Researcher: How does a nanobody grip a sheet where exposed phenylalanines lie among charged side chains? Our target, a bacterial cold-shock domain (CSD) protein, calls for covering those rings while accommodating the charges.

Target: MNQGTIKRIFRDKGFGFIAADDGREVFFHRSELIGVEMEALSEGDSLTFEVIKGQKGPQAAKIKKT

Starting nanobody: QVQLVETGGGLVQAGGSLRLSCAASGSISSNYYFGWFRQAPGKEREFVATISWSTGRTYYADSVKGRFTISRDNGKNMVYLQMHSLKPEDTAIYYCAAGDLRGAFQYGVADYWGQGTQVTVSS

This is the structural model for those sequences.
């Protein structure tokens, strides 16, 4: 289980980036959010997530707000 | 508050070479990445290359690996794109970009953009 905070949100594009506690910059898409809408998220919010390998680098899956 | 101005575009024959320059001014942070993007007519803007301002580490799109080289000169606040073995498919407006999210460049996102410089490669 990975943890991190939202570094940047691009709401009009439906994605953003997490500053993971392990130092990685991890992409997330709104389709992987569980129990929260993107409109309720803010930069600095804490998330838990799994990391999967994406075509353009690491991506977050099964994302929950903590 | 970063301004970016590209120069060096022009017309070149296939197989030729061209060097683009990007002059950066304003508040440049050491943790920024600078990069080049391009947009051909009727296509989406696509990532070309990026370089870490502090470390000089580079990343390239597969379509340009081995032909293009990104570099920077911290002392002159310049970023360059050296292009070799140019193909008609490289024809595009080339944009200099900057931001603190390296991964965002591969999704077409940066915090600062230049106005672009036209590169045209004739066959």

Modeller: The starting design uses its CDR3 loop, which lies across the target's Phe10, Phe15, Phe17 and Phe27. Numbering is sequential along each chain, with no antibody scheme. Nothing here is measured: all structures and binding effects are model predictions.

Researcher: Take the starting design as the baseline. What does replacing its aspartate 100 with glutamate do?

Modeller: Predicted stability is about unchanged, so the baseline stays. Asp100 forms a salt bridge with the target's Arg8, whereas the longer glutamate only grazes the target's Glu25.

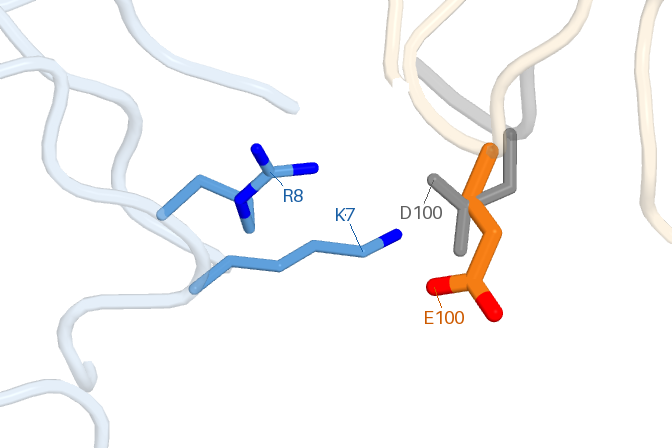
Aspartate 100 to glutamate near Lys7 and Arg8, with the old side chain gray, the new one orange and target residues blue. These views use one predicted model apiece and draw its polar contacts as dashes; the text goes by what most predictions agree on, which may be fewer bonds.

Researcher: And the binder's aspartate 111 to leucine?

Modeller: This is predicted to be neutral and is not kept. Asp111 also pairs with the target's Arg8, which uncharged leucine merely brushes. That salt bridge seems to contribute little.

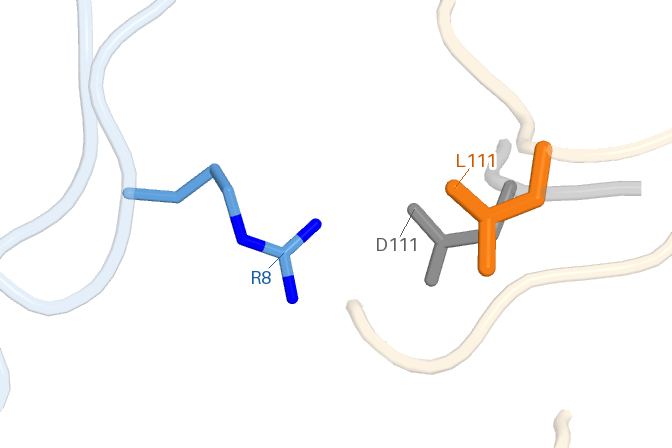
Aspartate 111 to leucine beside the target's Arg8.

Researcher: What about glycine 103 to tryptophan, glutamine 106 to glutamate and tyrosine 107 to leucine together?

Modeller: They are predicted to destabilize the complex, and no reliable pose emerges. In the baseline, Gly103 and Gln106 make backbone hydrogen bonds to the target's Glu25 and Lys56, while Tyr107 rests against its Phe17, Phe27 and Lys56. Added bulk or the lost ring could be responsible.

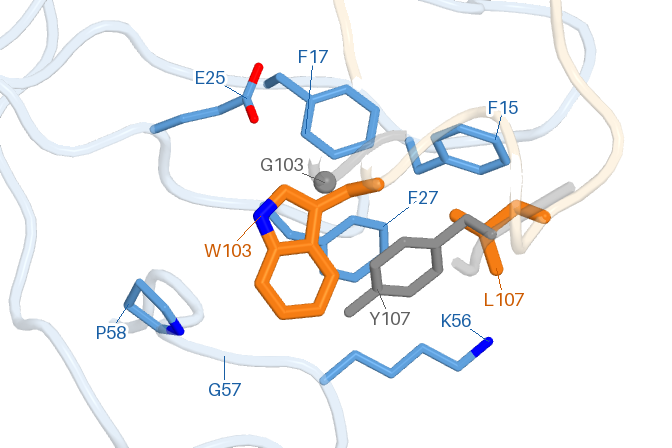
Tyrosine 107 to leucine and glycine 103 to tryptophan near the target's Phe17, Glu25 and Phe27.

Researcher: Aspartate 111 to serine?

Modeller: Predicted stability hardly moves, and we keep aspartate. Serine gives up the salt bridge and scarcely reaches the target's Arg8. As with leucine, the charge looks dispensable.

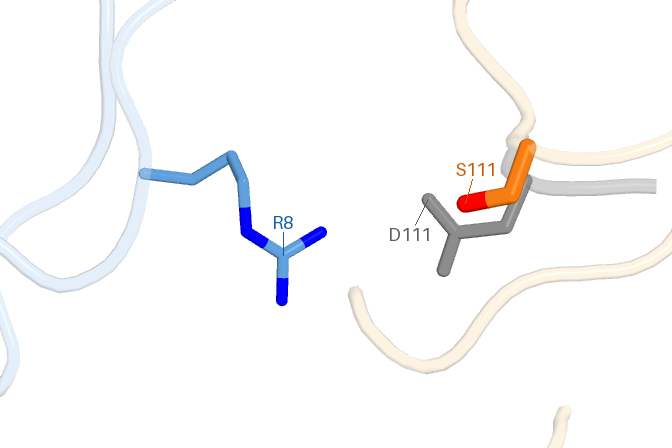
Aspartate 111 to serine beside the target's Arg8.

Researcher: How does glutamine 106 to leucine fare?

Modeller: It is predicted to stabilize the complex and becomes the baseline. The backbone hydrogen bond to the target's Lys56 survives, and leucine now lies against that residue too. Lysine's long hydrocarbon stem plausibly suits a nonpolar neighbour. In this baseline, Tyr107 also touches the target's Phe15.

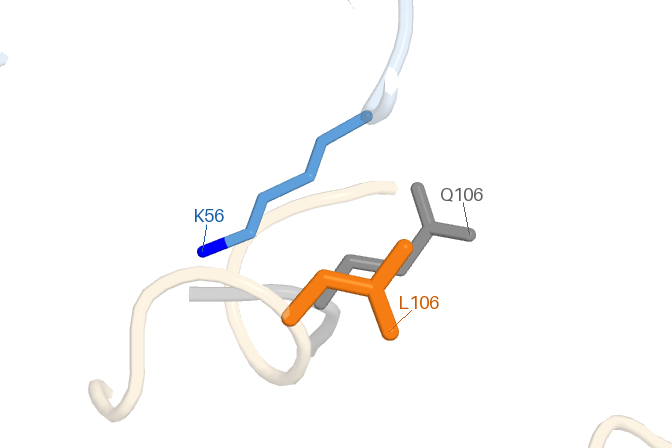
Glutamine 106 to leucine beside the target's Lys56.

Researcher: Valine 109 to isoleucine?

Modeller: That is predicted to destabilize the complex, so valine stays. Both contact the target's Phe10, Lys13 and Phe15, leaving the result unexplained, though the extra carbon may fit poorly.

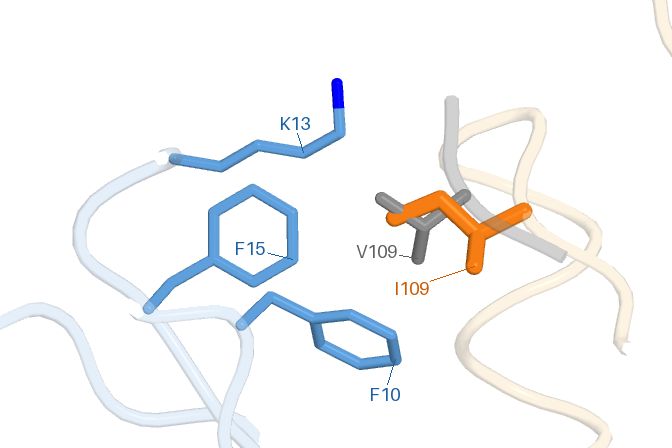
Valine 109 to isoleucine against the target's Phe10, Lys13 and Phe15.

Researcher: Suppose we combine leucine 101 to phenylalanine, leucine 106 to glutamate and tyrosine 107 to glutamate.

Modeller: The variant is predicted to destabilize the complex greatly, and its placement is uncertain. Leu101 normally nestles among the target's Lys7, Arg8, Phe10, Phe17 and Glu25. A larger ring may crowd that spot, while the glutamates put charge where nonpolar surfaces met.

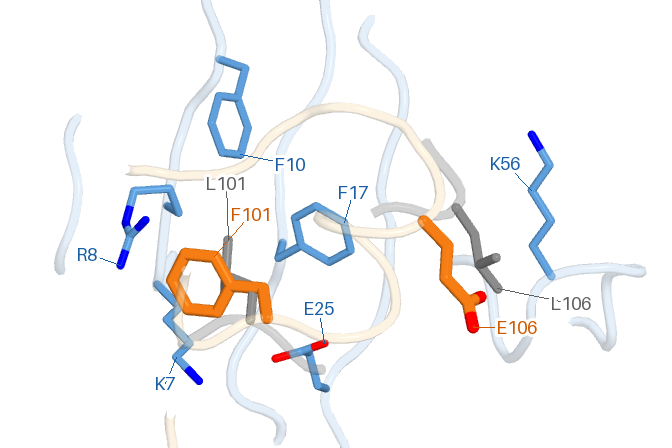
Leucine 101 to phenylalanine and leucine 106 to glutamate, overlaid on the baseline pose near the target's Arg8, Phe17 and Lys56.

Researcher: And glycine 103 to leucine, leucine 106 to valine and tyrosine 107 to glycine?

Modeller: These are predicted to destabilize it severely, with no dependable pose. Glycine removes the ring covering the target's phenylalanines, and valine has less reach toward its Lys56, but the effects cannot be separated.

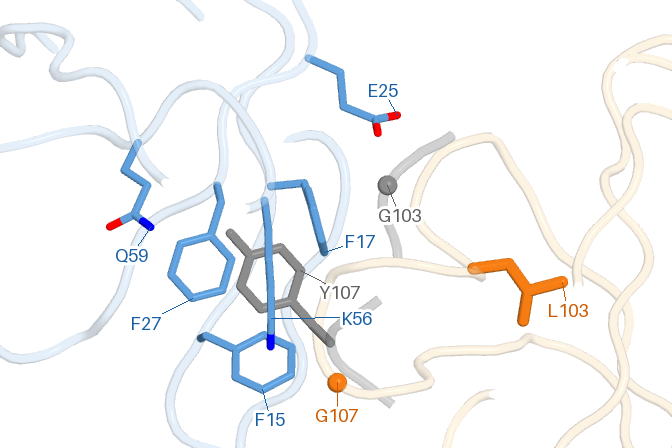
Tyrosine 107 to glycine and glycine 103 to leucine, overlaid on the baseline pose near the target's Phe17, Glu25 and Phe27.

Researcher: What does aspartate 100 to glutamate do with Leu106 present?

Modeller: Here it is predicted to destabilize the complex and is dropped. The bridge to the target's Arg8 gives way to glancing contact with its Lys7 and Glu25. Why that matters more on this baseline is unclear.

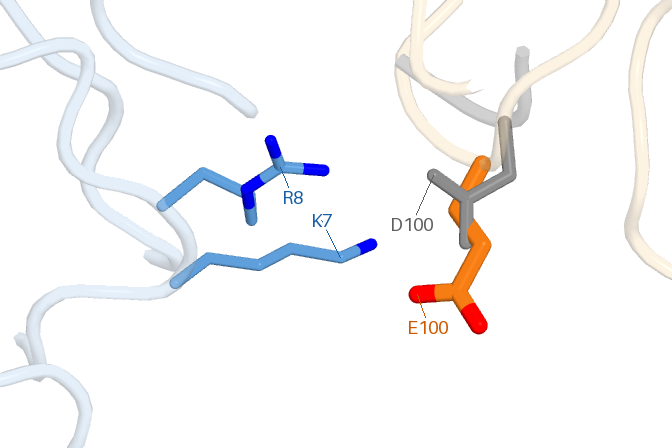
Aspartate 100 to glutamate near the target's Lys7 and Arg8.

Researcher: Glycine 103 to leucine alone?

Modeller: It is predicted to leave stability much the same, so the baseline holds. Leucine keeps the backbone hydrogen bond to the target's Glu25 and adds packing against Phe17, Glu25, Val26 and Phe27. However, the binder's Leu101 leaves Phe10 and its Arg102 loses a backbone hydrogen bond to Glu25, perhaps cancelling the gain.

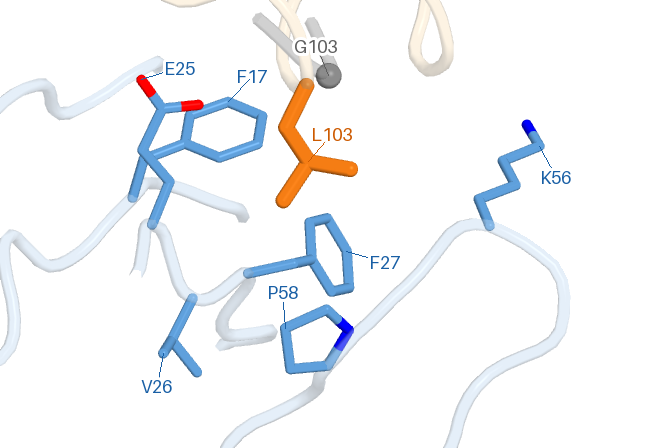
Glycine 103 to leucine among the target's Phe17, Glu25, Val26 and Phe27.

Researcher: Arginine 102 to phenylalanine?

Modeller: This replacement is predicted to destabilize the complex and is set aside. Arginine's backbone hydrogen bond to the target's Glu25 dwindles to a faint contact, suggesting a local shift in the loop.

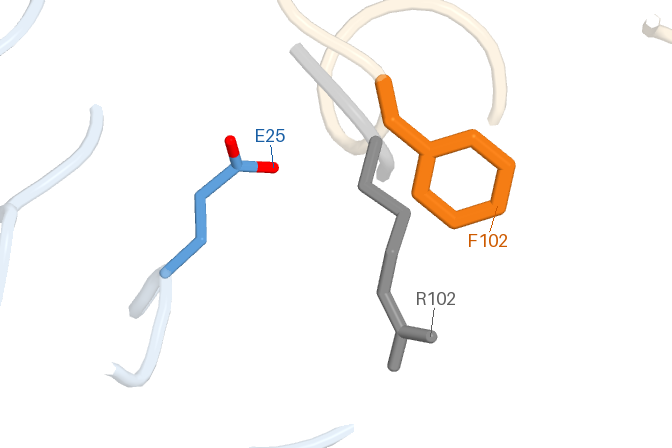
Arginine 102 to phenylalanine beside the target's Glu25.

Researcher: What about tyrosine 107 to phenylalanine?

Modeller: It is predicted to destabilize the complex sharply. Tyrosine contacts the target's Phe15, Phe17, Phe27 and Lys56, while the variant cannot be placed reliably. Only the hydroxyl is removed, so it appears important, although no hydrogen bond to the target shows why.

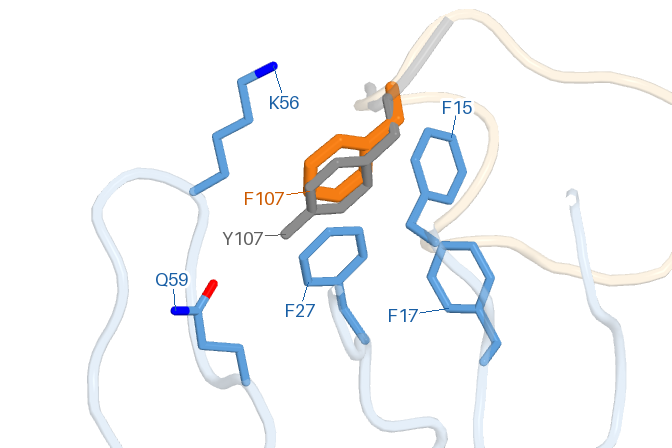
Tyrosine 107 to phenylalanine near the target's Phe15, Phe17, Phe27 and Lys56.

Researcher: Leucine 101 to arginine, arginine 102 to histidine and valine 109 to glutamate?

Modeller: Together they are predicted to destabilize it heavily, leaving the pose unresolved. Leu101 and Val109 both cover target phenylalanines, and burying charges there is probably costly, though histidine may contribute too.

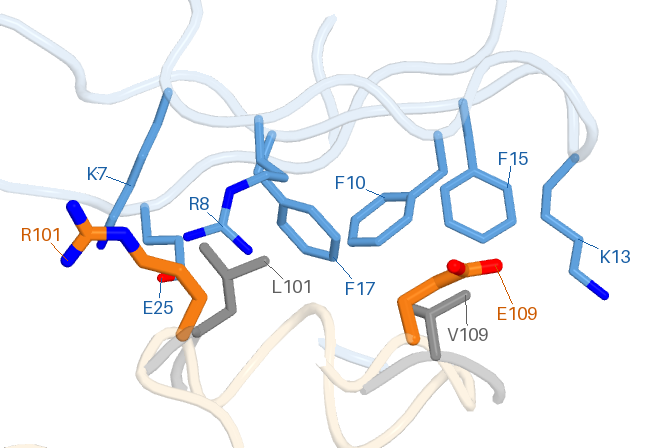
Leucine 101 to arginine and valine 109 to glutamate, overlaid on the baseline pose near the target's Phe10, Phe15 and Phe17.

Researcher: Leucine 101 to proline, leucine 106 to isoleucine and tyrosine 107 to phenylalanine?

Modeller: This variant is also predicted to destabilize the complex greatly, without a trustworthy pose. Phe107 does that alone, so we learn little about proline's backbone constraint or isoleucine's fit against the target's Lys56.

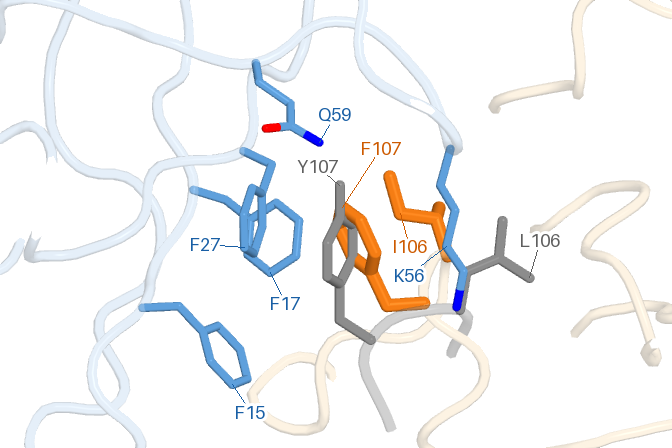
Tyrosine 107 to phenylalanine and leucine 106 to isoleucine near the target's Phe17, Phe27 and Lys56.

Researcher: What if we combine aspartate 100 to glutamate, arginine 102 to phenylalanine and glycine 103 to leucine?

Modeller: The combination is predicted to stabilize the complex, and all three enter the baseline. Glu100 forms a salt bridge with the target's Lys7 instead of Arg8. Phe102 and Leu103 both keep backbone hydrogen bonds to its Glu25, and Leu103 fills in against Phe17, Glu25, Val26 and Phe27. The binder's Val109 gains Phe17 as Leu101 loses Phe10. None helps singly, so they seem to depend on one another.

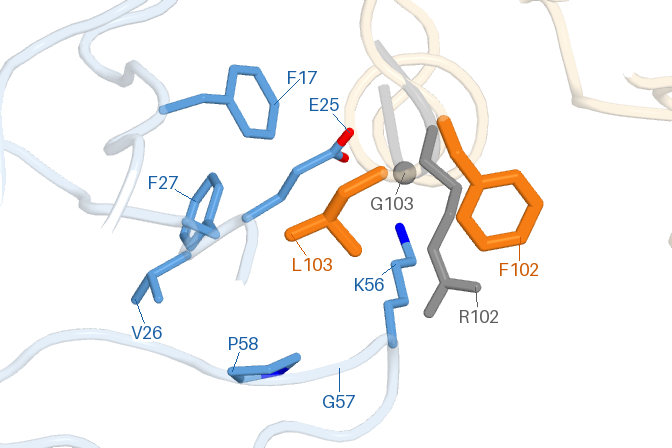
Glycine 103 to leucine and arginine 102 to phenylalanine near the target's Phe17, Glu25, Val26 and Phe27.

Researcher: Leucine 101 to aspartate?

Modeller: That is predicted to destabilize the complex severely, and no clear pose remains. Leucine lies against the target's Lys7, Arg8, Phe17 and Glu25. Despite the positive neighbours, aspartate probably sacrifices nonpolar packing and may repel Glu25.

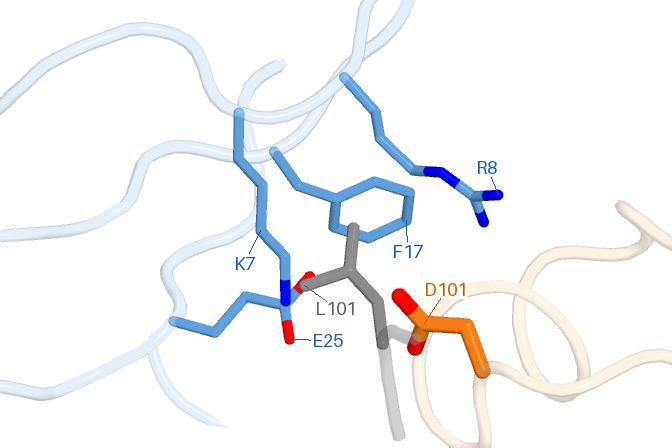
Leucine 101 to aspartate among the target's Lys7, Arg8, Phe17 and Glu25.

Researcher: Glycine 108 to asparagine?

Modeller: It is predicted to stabilize the complex and joins the baseline. Neither residue consistently touches the target, so contacts offer no explanation. Asparagine might restrain the loop between Tyr107 and Val109.

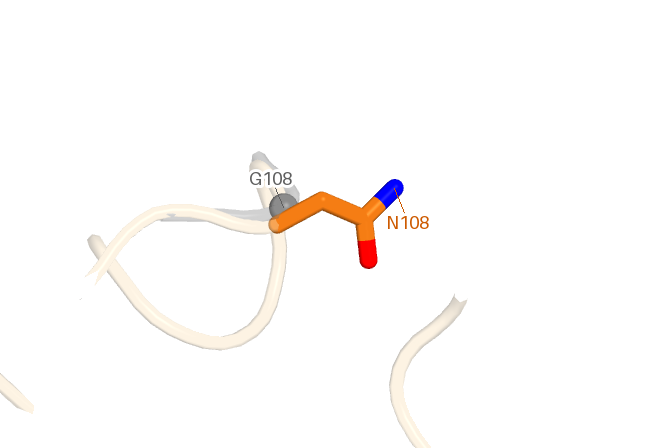
Glycine 108 to asparagine, with no target residue close enough to show.

Researcher: Tyrosine 32 to asparagine in CDR1, threonine 55 to glycine in CDR2 and phenylalanine 105 to leucine in CDR3?

Modeller: These are predicted to destabilize the complex greatly and are not kept. None of these positions has persistent target contact before or after. They may support the loops' shape, but which matters is unknown.

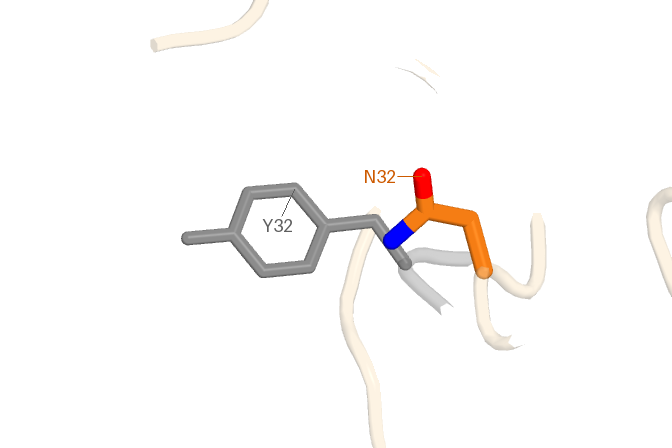
Tyrosine 32 to asparagine, with no target residue close enough to show.

Researcher: Which design comes out best?

Modeller: The one carrying Glu100, Phe102, Leu103, Leu106 and Asn108. Its complex is predicted to be far more stable than the starting one, with moderate confidence in the interface.

Final nanobody: QVQLVETGGGLVQAGGSLRLSCAASGSISSNYYFGWFRQAPGKEREFVATISWSTGRTYYADSVKGRFTISRDNGKNMVYLQMHSLKPEDTAIYYCAAGELFLAFLYNVADYWGQGTQVTVSS

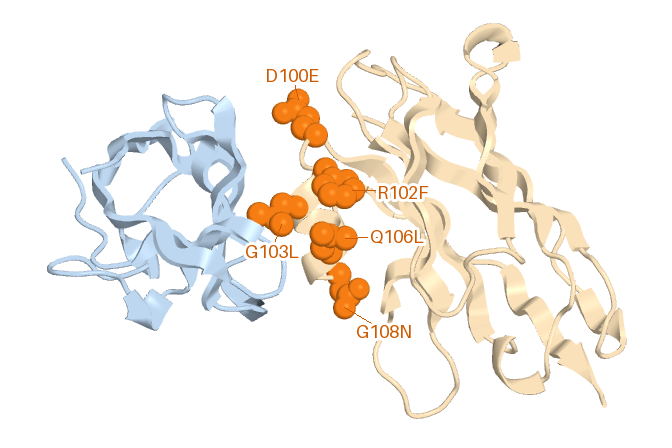
The final complex, target pale blue and binder pale orange, with side chains that differ from the start as orange spheres.

Researcher: So what does this target want from a binder?

Modeller: The predictions favor nonpolar cover for its phenylalanines, supplied by the binder's Leu101, Ala104, Tyr107 and Val109, with Leu106 against the target's Lys56. Backbone hydrogen bonds to the target's Glu25 and Lys56 hold the loop alongside. Leu103 is favored in company with Glu100, which reaches the target's Lys7, and Phe102. Asparagine is preferred to glycine at 108, while the charge at 111 seems optional.

They argue against removing Tyr107's hydroxyl, putting aspartate at 101 or enlarging Val109 to isoleucine, and against assuming that residues without target contacts are free to change.